The starting design is a nanobody (VHH) that sits against a strand and the neighbouring loops of its target, a GIY-YIG nuclease family protein. All structures and binding effects described here are computed, and none is measured.

Target sequence: MNYNSQYYVYIMSNSYNTVLYIGFTNDLMRRVMEHHNGAIEGFSKKYHCHKLVYYEEYDMMVDAKKREKQLKEWNRAWKDELINKMNPTRKDLSENWDKEGFICDSY

Starting nanobody: QVQLVESGGALVQPGGSLRLSCAASGFTFSTHAVRWYRQAPGKEREWVAGISGPGAPTKYEDSVKGRFTISRDDARNTVYLQMNSLKPEDTAVYYCAKRHGLSTGLPKDYWGQGTQVTVSS

Co-folded model of the target and the binder:
């Protein structure tokens, strides 16, 4: 009985907003730190996708996985429109996490 | 600052209906999951219903399925819980909550002050 399970579909970008990486995780803070530290092999590391520009929360893994597949199939213009509705300046959504105590409050 | 404010709790007769509201601020509302919990006197707080981000899949605890409906209005930053066919066992303080959402644990949720629902026999 795990009503507290949480799943994330997220988008990382490089500093210039020219490359997007779409991922899925059950621990967004840890996953973003792994991207920052270059611990995610492949595309994200190669293109320095260190900026969290978008994320969505889901209660069920199947919904998050379905959404991840959908977003990976979208063209760039549709992804840009999605991101721009929530984060038009493409700021790093994780930049204030340590100031708000998120890192210190992790279990 | 994350803030959640519940309203709409009342005294109702069995079989009645109520709609609870949860006004949210201080976070990107449309992409976050929001949940309703309830706590009856002498019992632990229990999860009731949840609504996820875009695409809005919903989930319900078994005892409320078919009677309760969770919905959201992103323009108003508000989550609703429509409660129909109310029973005395639904009597509780109802809370909306936003998970901290960044780790696998449950160390911190943001909670409102709650709104009292009483179903009198």
């Amino acid at each position: 009985m795990n009503y507290n399970s949480q799943y994330y579909v997220y988008i990382m970008s490089n500093s210039y907003n020219t490359v997007l990486y779409i991922g899925f995780t059950n621990d967004l803070m840890r996953r973003v730190m792994e991207h920052h530290n270059g611990a995610i092999e492949g595309f994200s590391k190669k293109y320095h996708c260190h900026k969290l520009v978008y994320y969505e929360e889901y209660d069920m893994m199947v919904d998050a996985k379905k959404r991840e597949k959908q977003l990976k199939e979208w063209n760039r213009a549709w992804k840009d429109e999605l991101i721009n509705k929530m984060n038009p300046t493409r700021k790093d959504l994780s930049e204030n996490w340590d100031k708000e105590g998120f890192i210190c409050d992790s279990y | 600052q994350v803030q959640l404010v519940e309203s709409g709790g009342a005294l109702v007769q069995p079989g009645g209906s109520l709609r609870l509201s949860c006004a949210a601020s201080g976070f990107t509302f449309s992409t976050h999951a929001v949940r309703w919990y309830r706590q009856a006197p002498g019992k632990e707080r229990e999860w009731v219903a949840g609504i996820s981000g875009p695409g809005a899949p919903t989930k319900y605890e078994d005892s409320v399925k078919g009677r309760f409906t969770i919905s959201r209005d992103d323009a108003r930053n508000t989550v609703y819980l429509q409660m129909n066919s109310l029973k005395p066992e639904d009597t509780a303080v109802y809370y909306c909550a936003k998970r901290h959402g960044l780790s696998t644990g449950l160390p911190k949720d943001y909670w409102g002050q709650g709104t009292q629902v009483t179903v009198s026999s």

Numbering is sequential along each chain, with no antibody scheme. The binder's Thr31 and Ala33 in CDR1 and Gly53 in CDR2 use their backbones to hydrogen-bond to target Glu57, while binder Arg35 forms a salt bridge with target Asp59. CDR2 lies against target Tyr58, and CDR3 reaches target Asn4, Tyr8, Leu28 and Trp97. Each mutant is made from and compared with the reference, the best design so far.

## Mutant 1: P57K

Q: What happens when P57K puts a lysine into CDR2?

A: The mutation is computed to be unfavorable. Binder Pro57 rests against target Tyr58 and Asp63, whereas the mutant cannot be placed with confidence. Lysine could in principle pair with the aspartate, but the compact, rigid ring may matter more.

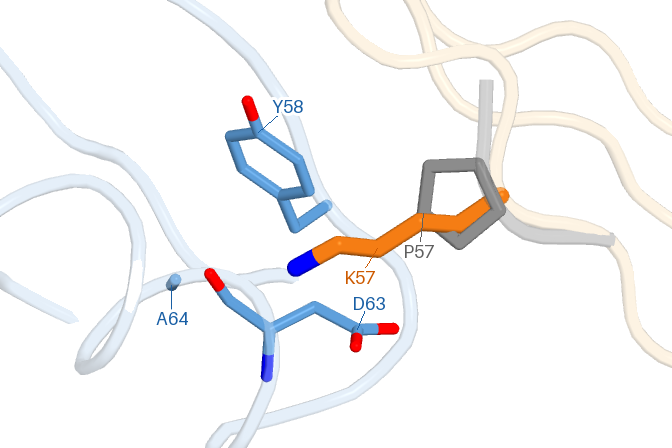
P57K is shown with the old side chain in gray, the new one in orange, and target Tyr58, Asp63 and Ala64 in blue. The close-ups each come from a single predicted structure, whose polar contacts are dashed; some don't hold up in repeat predictions, and the text doesn't count them.

## Mutant 2: H100R

Q: How does H100R, a longer and positively charged side chain in CDR3, fare?

A: It is computed to be neutral, and the reference stays. Binder His100 has no steady partner, and arginine only grazes target Asp105. Elsewhere, gains and losses seem to cancel: binder Lys59 gains a salt bridge to target Asp63, for example, while binder Ser52 and Pro54 lose hydrogen bonds.

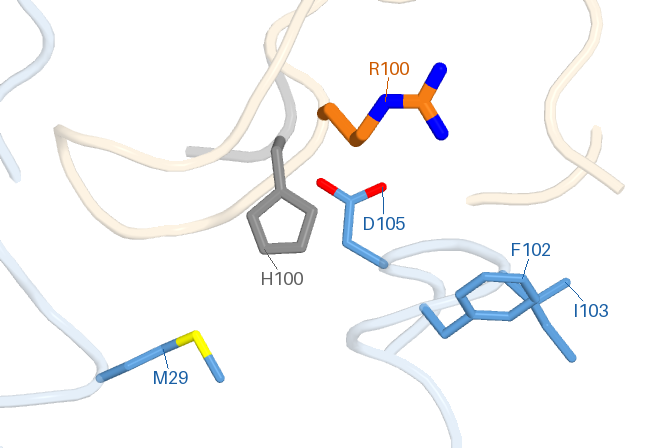
H100R is shown with target Met29, Phe102, Ile103 and Asp105.

## Mutant 3: G50H

Q: What does G50H do by adding a ring to CDR2?

A: The computed effect is unfavorable. Binder Gly50 just brushes target Asp59, and no reliable pose emerges with histidine. There may be too little room beside the aspartate for so large a side chain.

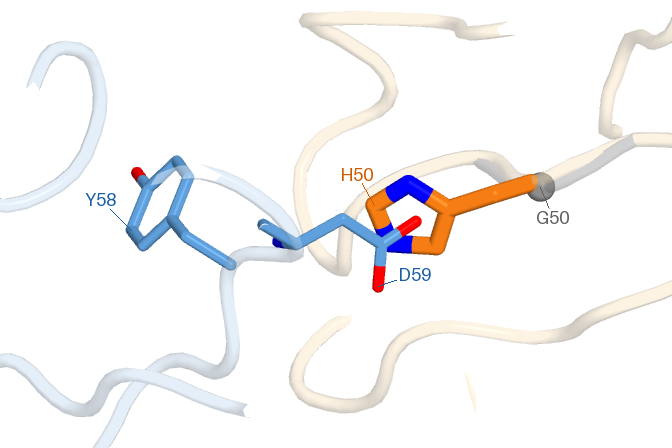
G50H appears beside target Tyr58 and Asp59.

## Mutant 4: G101I

Q: G101I gives CDR3 a branched, hydrophobic side chain. What follows?

A: This mutation is computed to be unfavorable. Binder Gly101 hydrogen-bonds through its backbone to target Tyr8. The mutant's placement is uncertain, so the contacts do not explain the result.

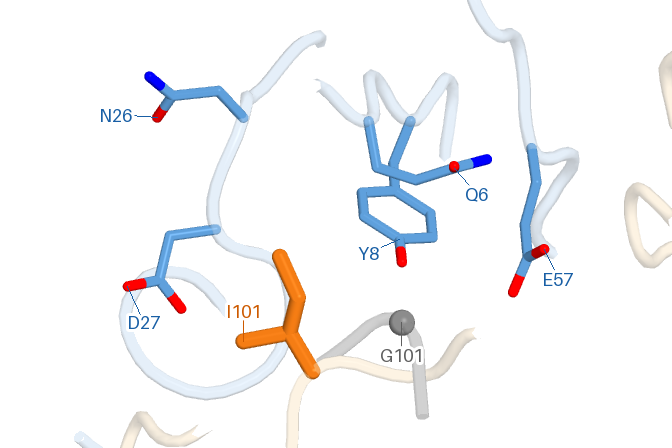
G101I is drawn with target Gln6, Tyr8, Asn26, Asp27 and Glu57.

## Mutant 5: R35Q

Q: What is the effect of R35Q, which removes a charge from CDR1?

A: Glutamine is computed to be unfavorable here. Binder Arg35 makes a salt bridge with target Asp59, and the mutant has no dependable pose. A shorter, neutral amide can donate hydrogen bonds but probably cannot replace the charge pair.

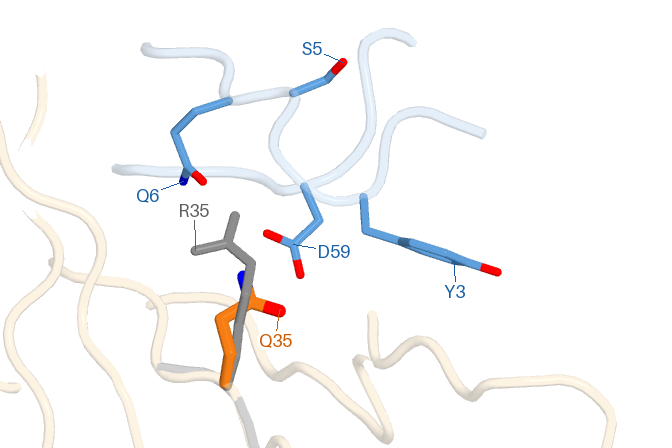
R35Q is shown among target Tyr3, Ser5, Gln6 and Asp59.

## Mutant 6: P107L

Q: How does P107L, exchanging a CDR3 proline for leucine, compare?

A: It is computed to be favorable, and this mutant becomes the reference. Binder Pro107 skims target Asp105 and Tyr107, while leucine lightly meets target Asn4 and Tyr8. Such faint contacts explain little. Removing proline's backbone constraint may let the loop settle differently.

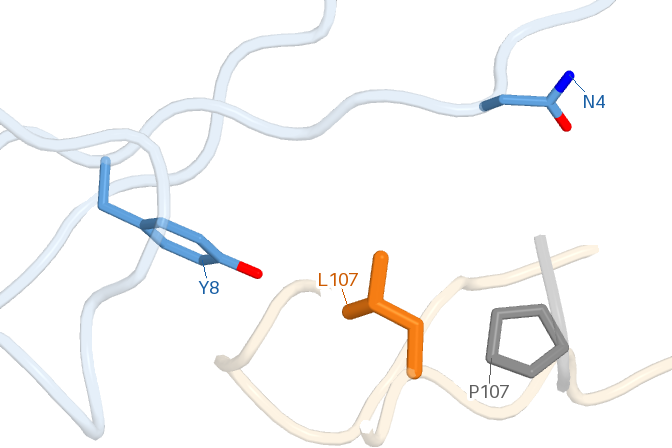
P107L appears with target Asn4 and Tyr8.

## Mutant 7: A56H

Q: What if A56H enlarges a small CDR2 side chain?

A: The result is computed to be strongly unfavorable. In the reference, binder Ala56 nestles against target Tyr58 and Asp63. With histidine the binder has no trustworthy placement, which suggests that a space suited to a methyl group cannot take a ring.

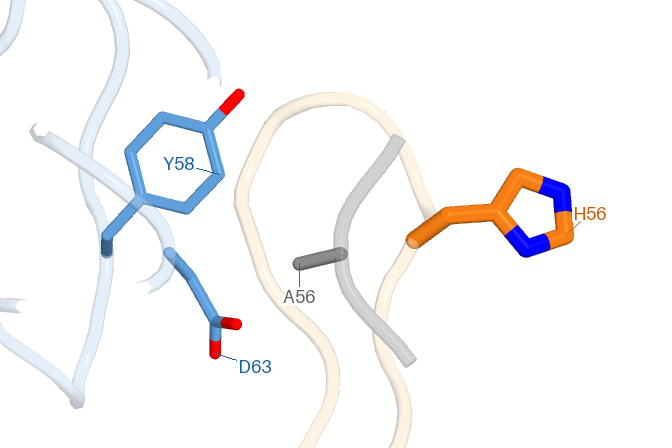
A56H is drawn beside target Tyr58 and Asp63.

## Mutant 8: S103F

Q: S103F trades a CDR3 hydroxyl for an aromatic ring. What changes?

A: The trade is computed to be neutral and is not kept. Binder Ser103 hydrogen-bonds to target Asp27 and lies against target Met29. Phenylalanine retains only the methionine contact, and binder Leu102 loses its packing against target Leu28 and Tyr55. A larger nonpolar surface on the methionine may offset these losses.

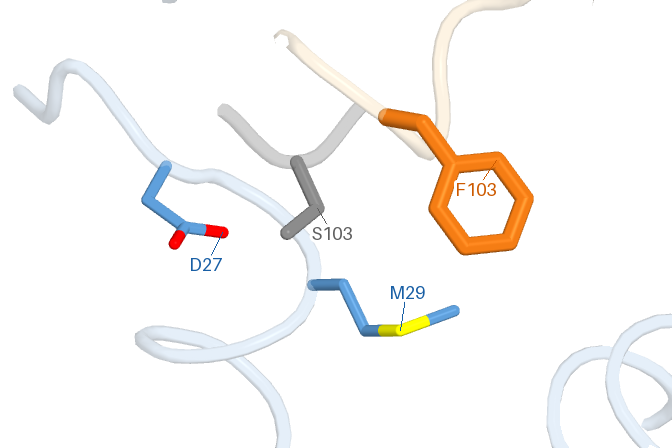
S103F is shown with target Asp27 and Met29.

## Mutant 9: R99W

Q: What comes of R99W, which places tryptophan near the start of CDR3?

A: It is computed to be strongly unfavorable. Binder Arg99 lies along target Asn4, and the mutant yields no convincing complex. A broad, rigid ring may suit this polar target loop less well than a long, flexible, charged chain.

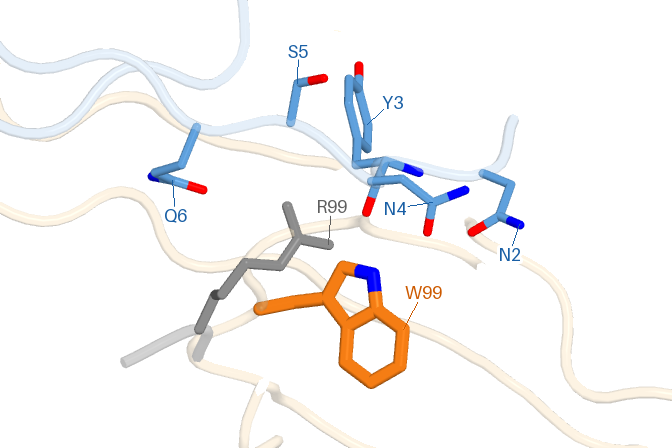
R99W appears alongside target Tyr3, Asn4, Ser5 and Gln6.

## Mutant 10: P54V

Q: How does P54V, a CDR2 exchange between residues of similar size, turn out?

A: Valine is computed to be highly unfavorable. Binder Pro54 presses against target Glu56, and its backbone hydrogen-bonds to target Tyr58. The mutant's pose is unresolved. Proline plausibly holds the turn in a shape that presents both contacts.

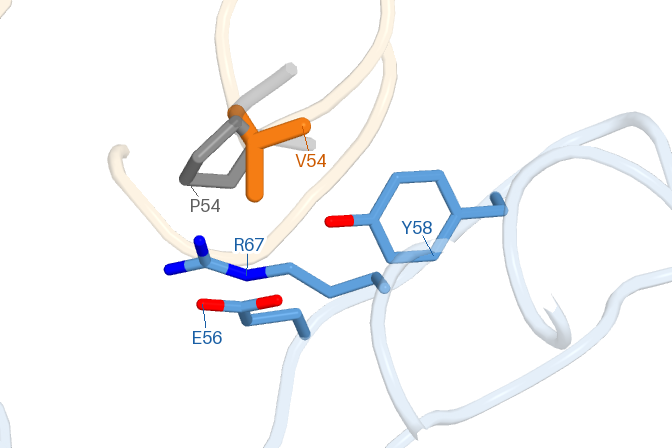
P54V is drawn with target Glu56, Tyr58 and Arg67.

## Mutant 11: R99N

Q: What does a short polar side chain do in CDR3, as in R99N?

A: The computed outcome is strongly unfavorable. Binder Arg99 packs against target Asn4, but the asparagine mutant cannot be positioned reliably. Taken with tryptophan, this suggests that neither bulk nor polarity alone replaces arginine's reach and charge.

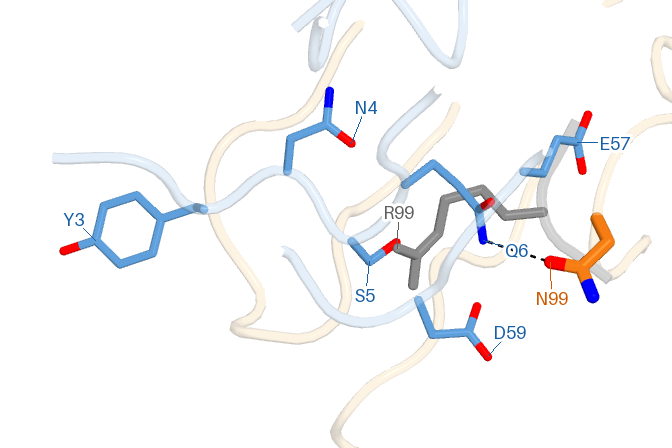
R99N is shown with target Tyr3, Asn4, Gln6, Glu57 and Asp59.

## Mutant 12: R35L

Q: R35L makes a charged CDR1 position hydrophobic. With what result?

A: Leucine is computed to be strongly unfavorable. In this reference, binder Arg35 both hydrogen-bonds to target Gln6 and pairs with target Asp59. A leucine side chain can do neither, and no secure pose is found. As with glutamine, the missing charge is a likely cause.

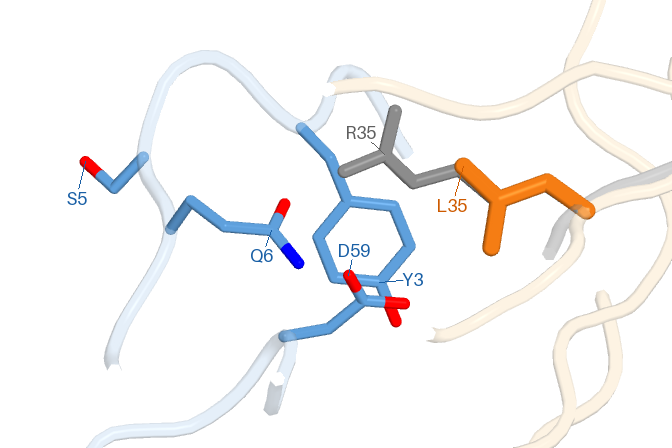
R35L appears among target Tyr3, Ser5, Gln6 and Asp59.

## Mutant 13: P57G

Q: What happens when P57G removes a CDR2 side chain altogether?

A: This is computed to be highly unfavorable. Binder Pro57 only grazes target Asp63 in the current reference, yet the glycine mutant has no well-defined placement. Since lysine also does poorly, proline's contribution may lie mainly in stiffening the loop.

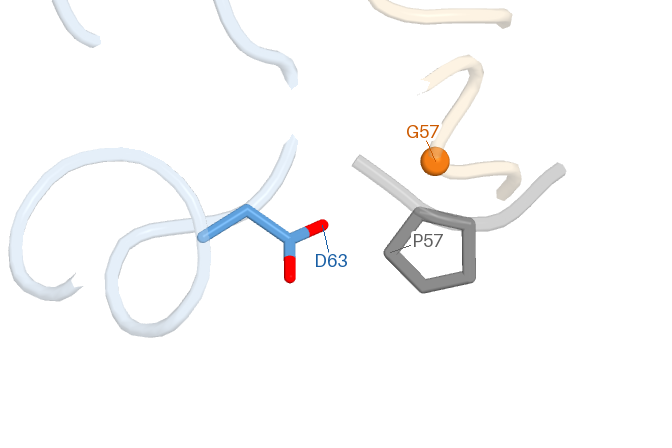
P57G is drawn next to target Asp63.

## Mutant 14: S52H

Q: How does S52H, a larger polar residue in CDR2, perform?

A: The mutation is computed to be unfavorable. Binder Ser52 sits against target Tyr58 and hydrogen-bonds to the backbone of target Asp59. The mutant's arrangement is uncertain, and histidine is probably too large to approach that backbone as a hydroxyl does.

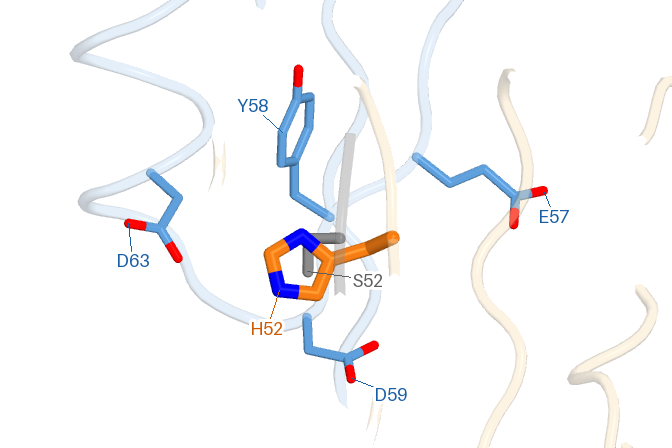
S52H is shown with target Glu57, Tyr58, Asp59 and Asp63.

## Mutant 15: P54M

Q: What about P54M, which puts a flexible nonpolar chain in the CDR2 turn?

A: Methionine is computed to be strongly unfavorable. Binder Pro54 contacts target Glu56 and Tyr58, while the mutant gives no credible pose. With both a branched and a flexible replacement doing badly, proline's geometry seems to count for more than its hydrophobicity.

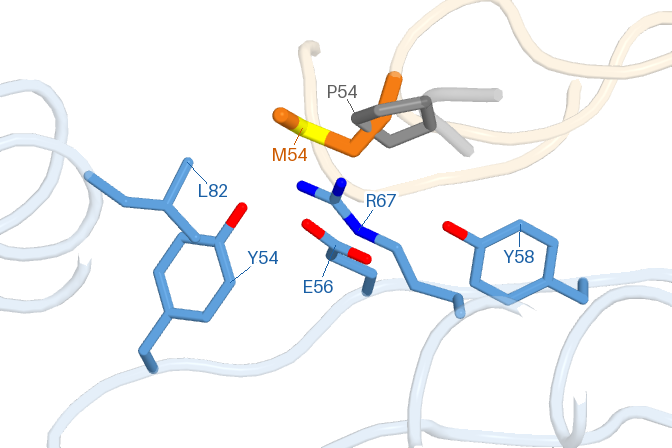
P54M appears with target Tyr54, Glu56, Tyr58, Arg67 and Leu82.

## Mutant 16: L102D

Q: What does L102D do by bringing a negative charge into CDR3?

A: Its computed effect is strongly unfavorable. Binder Leu102 packs among target Tyr8, Leu28, Tyr55 and Trp97, with backbone hydrogen bonds to target Leu28 and Met29. The mutant cannot be confidently placed. Burying a carboxylate in this hydrophobic patch would likely strip away its water without supplying a charged partner.

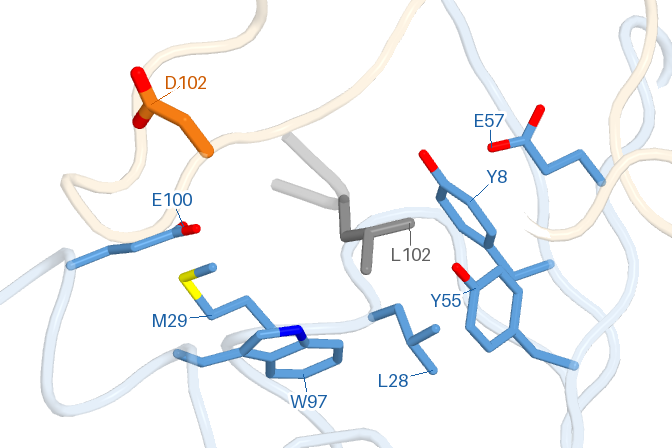
L102D is drawn with target Tyr8, Leu28, Met29, Tyr55 and Trp97.

## Mutant 17: H32S

Q: H32S shrinks a CDR1 side chain. How does it compare?

A: It is computed to be favorable and joins P107L in the reference. Binder His32 hydrogen-bonds to target Tyr55 and lies against both that residue and target Glu57, whereas serine merely brushes the glutamate. Meanwhile, binder Arg99 gains packing and a backbone hydrogen bond with target Gln6. The smaller residue may give CDR3 room to settle.

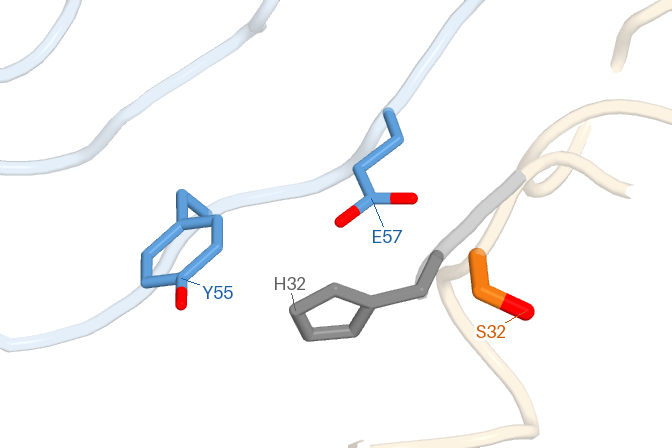
H32S is shown beside target Tyr55 and Glu57.

## Mutant 18: G53I

Q: What follows when G53I adds a branched side chain to CDR2?

A: Isoleucine is computed to be strongly unfavorable. The backbone hydrogen bond between binder Gly53 and target Glu57 gives way to packing against target Glu56. Binder Thr28, Thr31 and Ser52 also lose contacts with target Met86, Glu56 and Asp59, respectively. The added bulk appears to disturb the close fit along the strand.

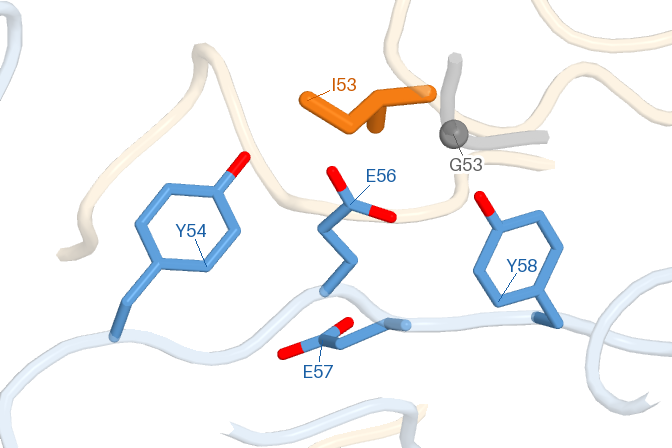
G53I appears with target Tyr54, Glu56, Glu57 and Tyr58.

## Mutant 19: G101I

Q: How does G101I in CDR3 fare in a reference carrying P107L and H32S?

A: Here it is computed to be favorable, and it is kept. Binder Gly101 offers a backbone hydrogen bond to target Tyr8, while isoleucine packs among target Tyr8, Leu28, Tyr55 and Trp97. Binder Lys59 gains contact with target Met60. Filling the hydrophobic patch seems to outweigh the lost hydrogen bonds from binder Arg99 to target Tyr3 and from binder Leu102 to target Leu28 and Met29.

The same mutation is computed to be unfavorable in the starting design, so its effect depends on its surroundings. H32S may free space near target Tyr55, but no mutant separates its role in this reversal from that of P107L.

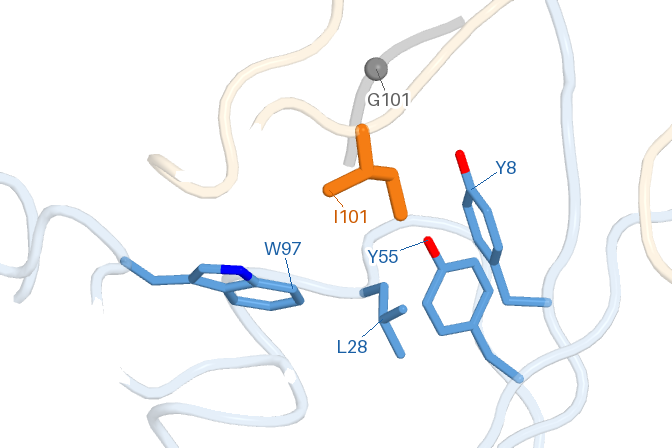
G101I is drawn among target Tyr8, Leu28, Tyr55 and Trp97.

## What this target wants

The best design in the series carries H32S, G101I and P107L, a combination computed to be strongly favorable relative to the start.

Final nanobody: QVQLVESGGALVQPGGSLRLSCAASGFTFSTSAVRWYRQAPGKEREWVAGISGPGAPTKYEDSVKGRFTISRDDARNTVYLQMNSLKPEDTAVYYCAKRHILSTGLLKDYWGQGTQVTVSS

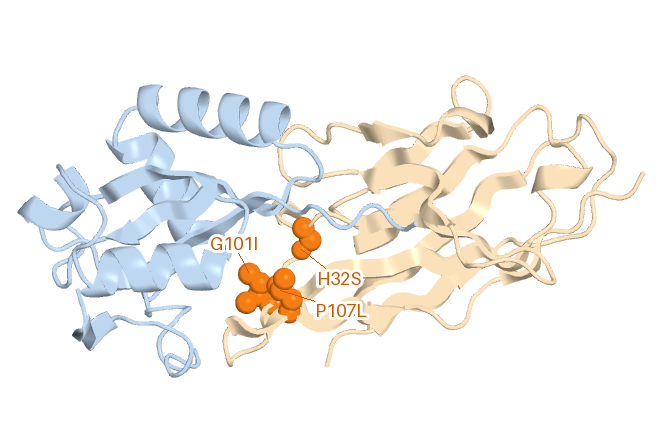
The whole final complex is shown with the target in pale blue, the binder in pale orange and the side chains that differ from the start as orange spheres.

The final interface is predicted with confidence and centres on target Glu57, which takes backbone hydrogen bonds from binder Thr31, Ala33 and Gly53 and a salt bridge from binder Lys98. Around this strand, the predictions favor a compact CDR2, with glycine at binder positions 50 and 53, serine at 52, alanine at 56 and proline at 54 and 57. They also favor long, positive side chains facing the polar loops: binder Arg35 for target Asp59 and Gln6, and binder Arg99 for target Asn4 and Gln6.

The patch formed by target Tyr8, Leu28, Tyr55 and Trp97 is predicted to prefer an aliphatic side chain. Binder Leu102 supplies it in earlier references, and Ile101 does so in the final design, alongside serine at binder position 32 and leucine at 107. The mutations tried at binder positions 100 and 103 make little computed difference. The predictions argue against adding bulk at the small CDR2 positions, replacing that loop's prolines, removing either interface arginine, or pointing a negative charge into the hydrophobic patch.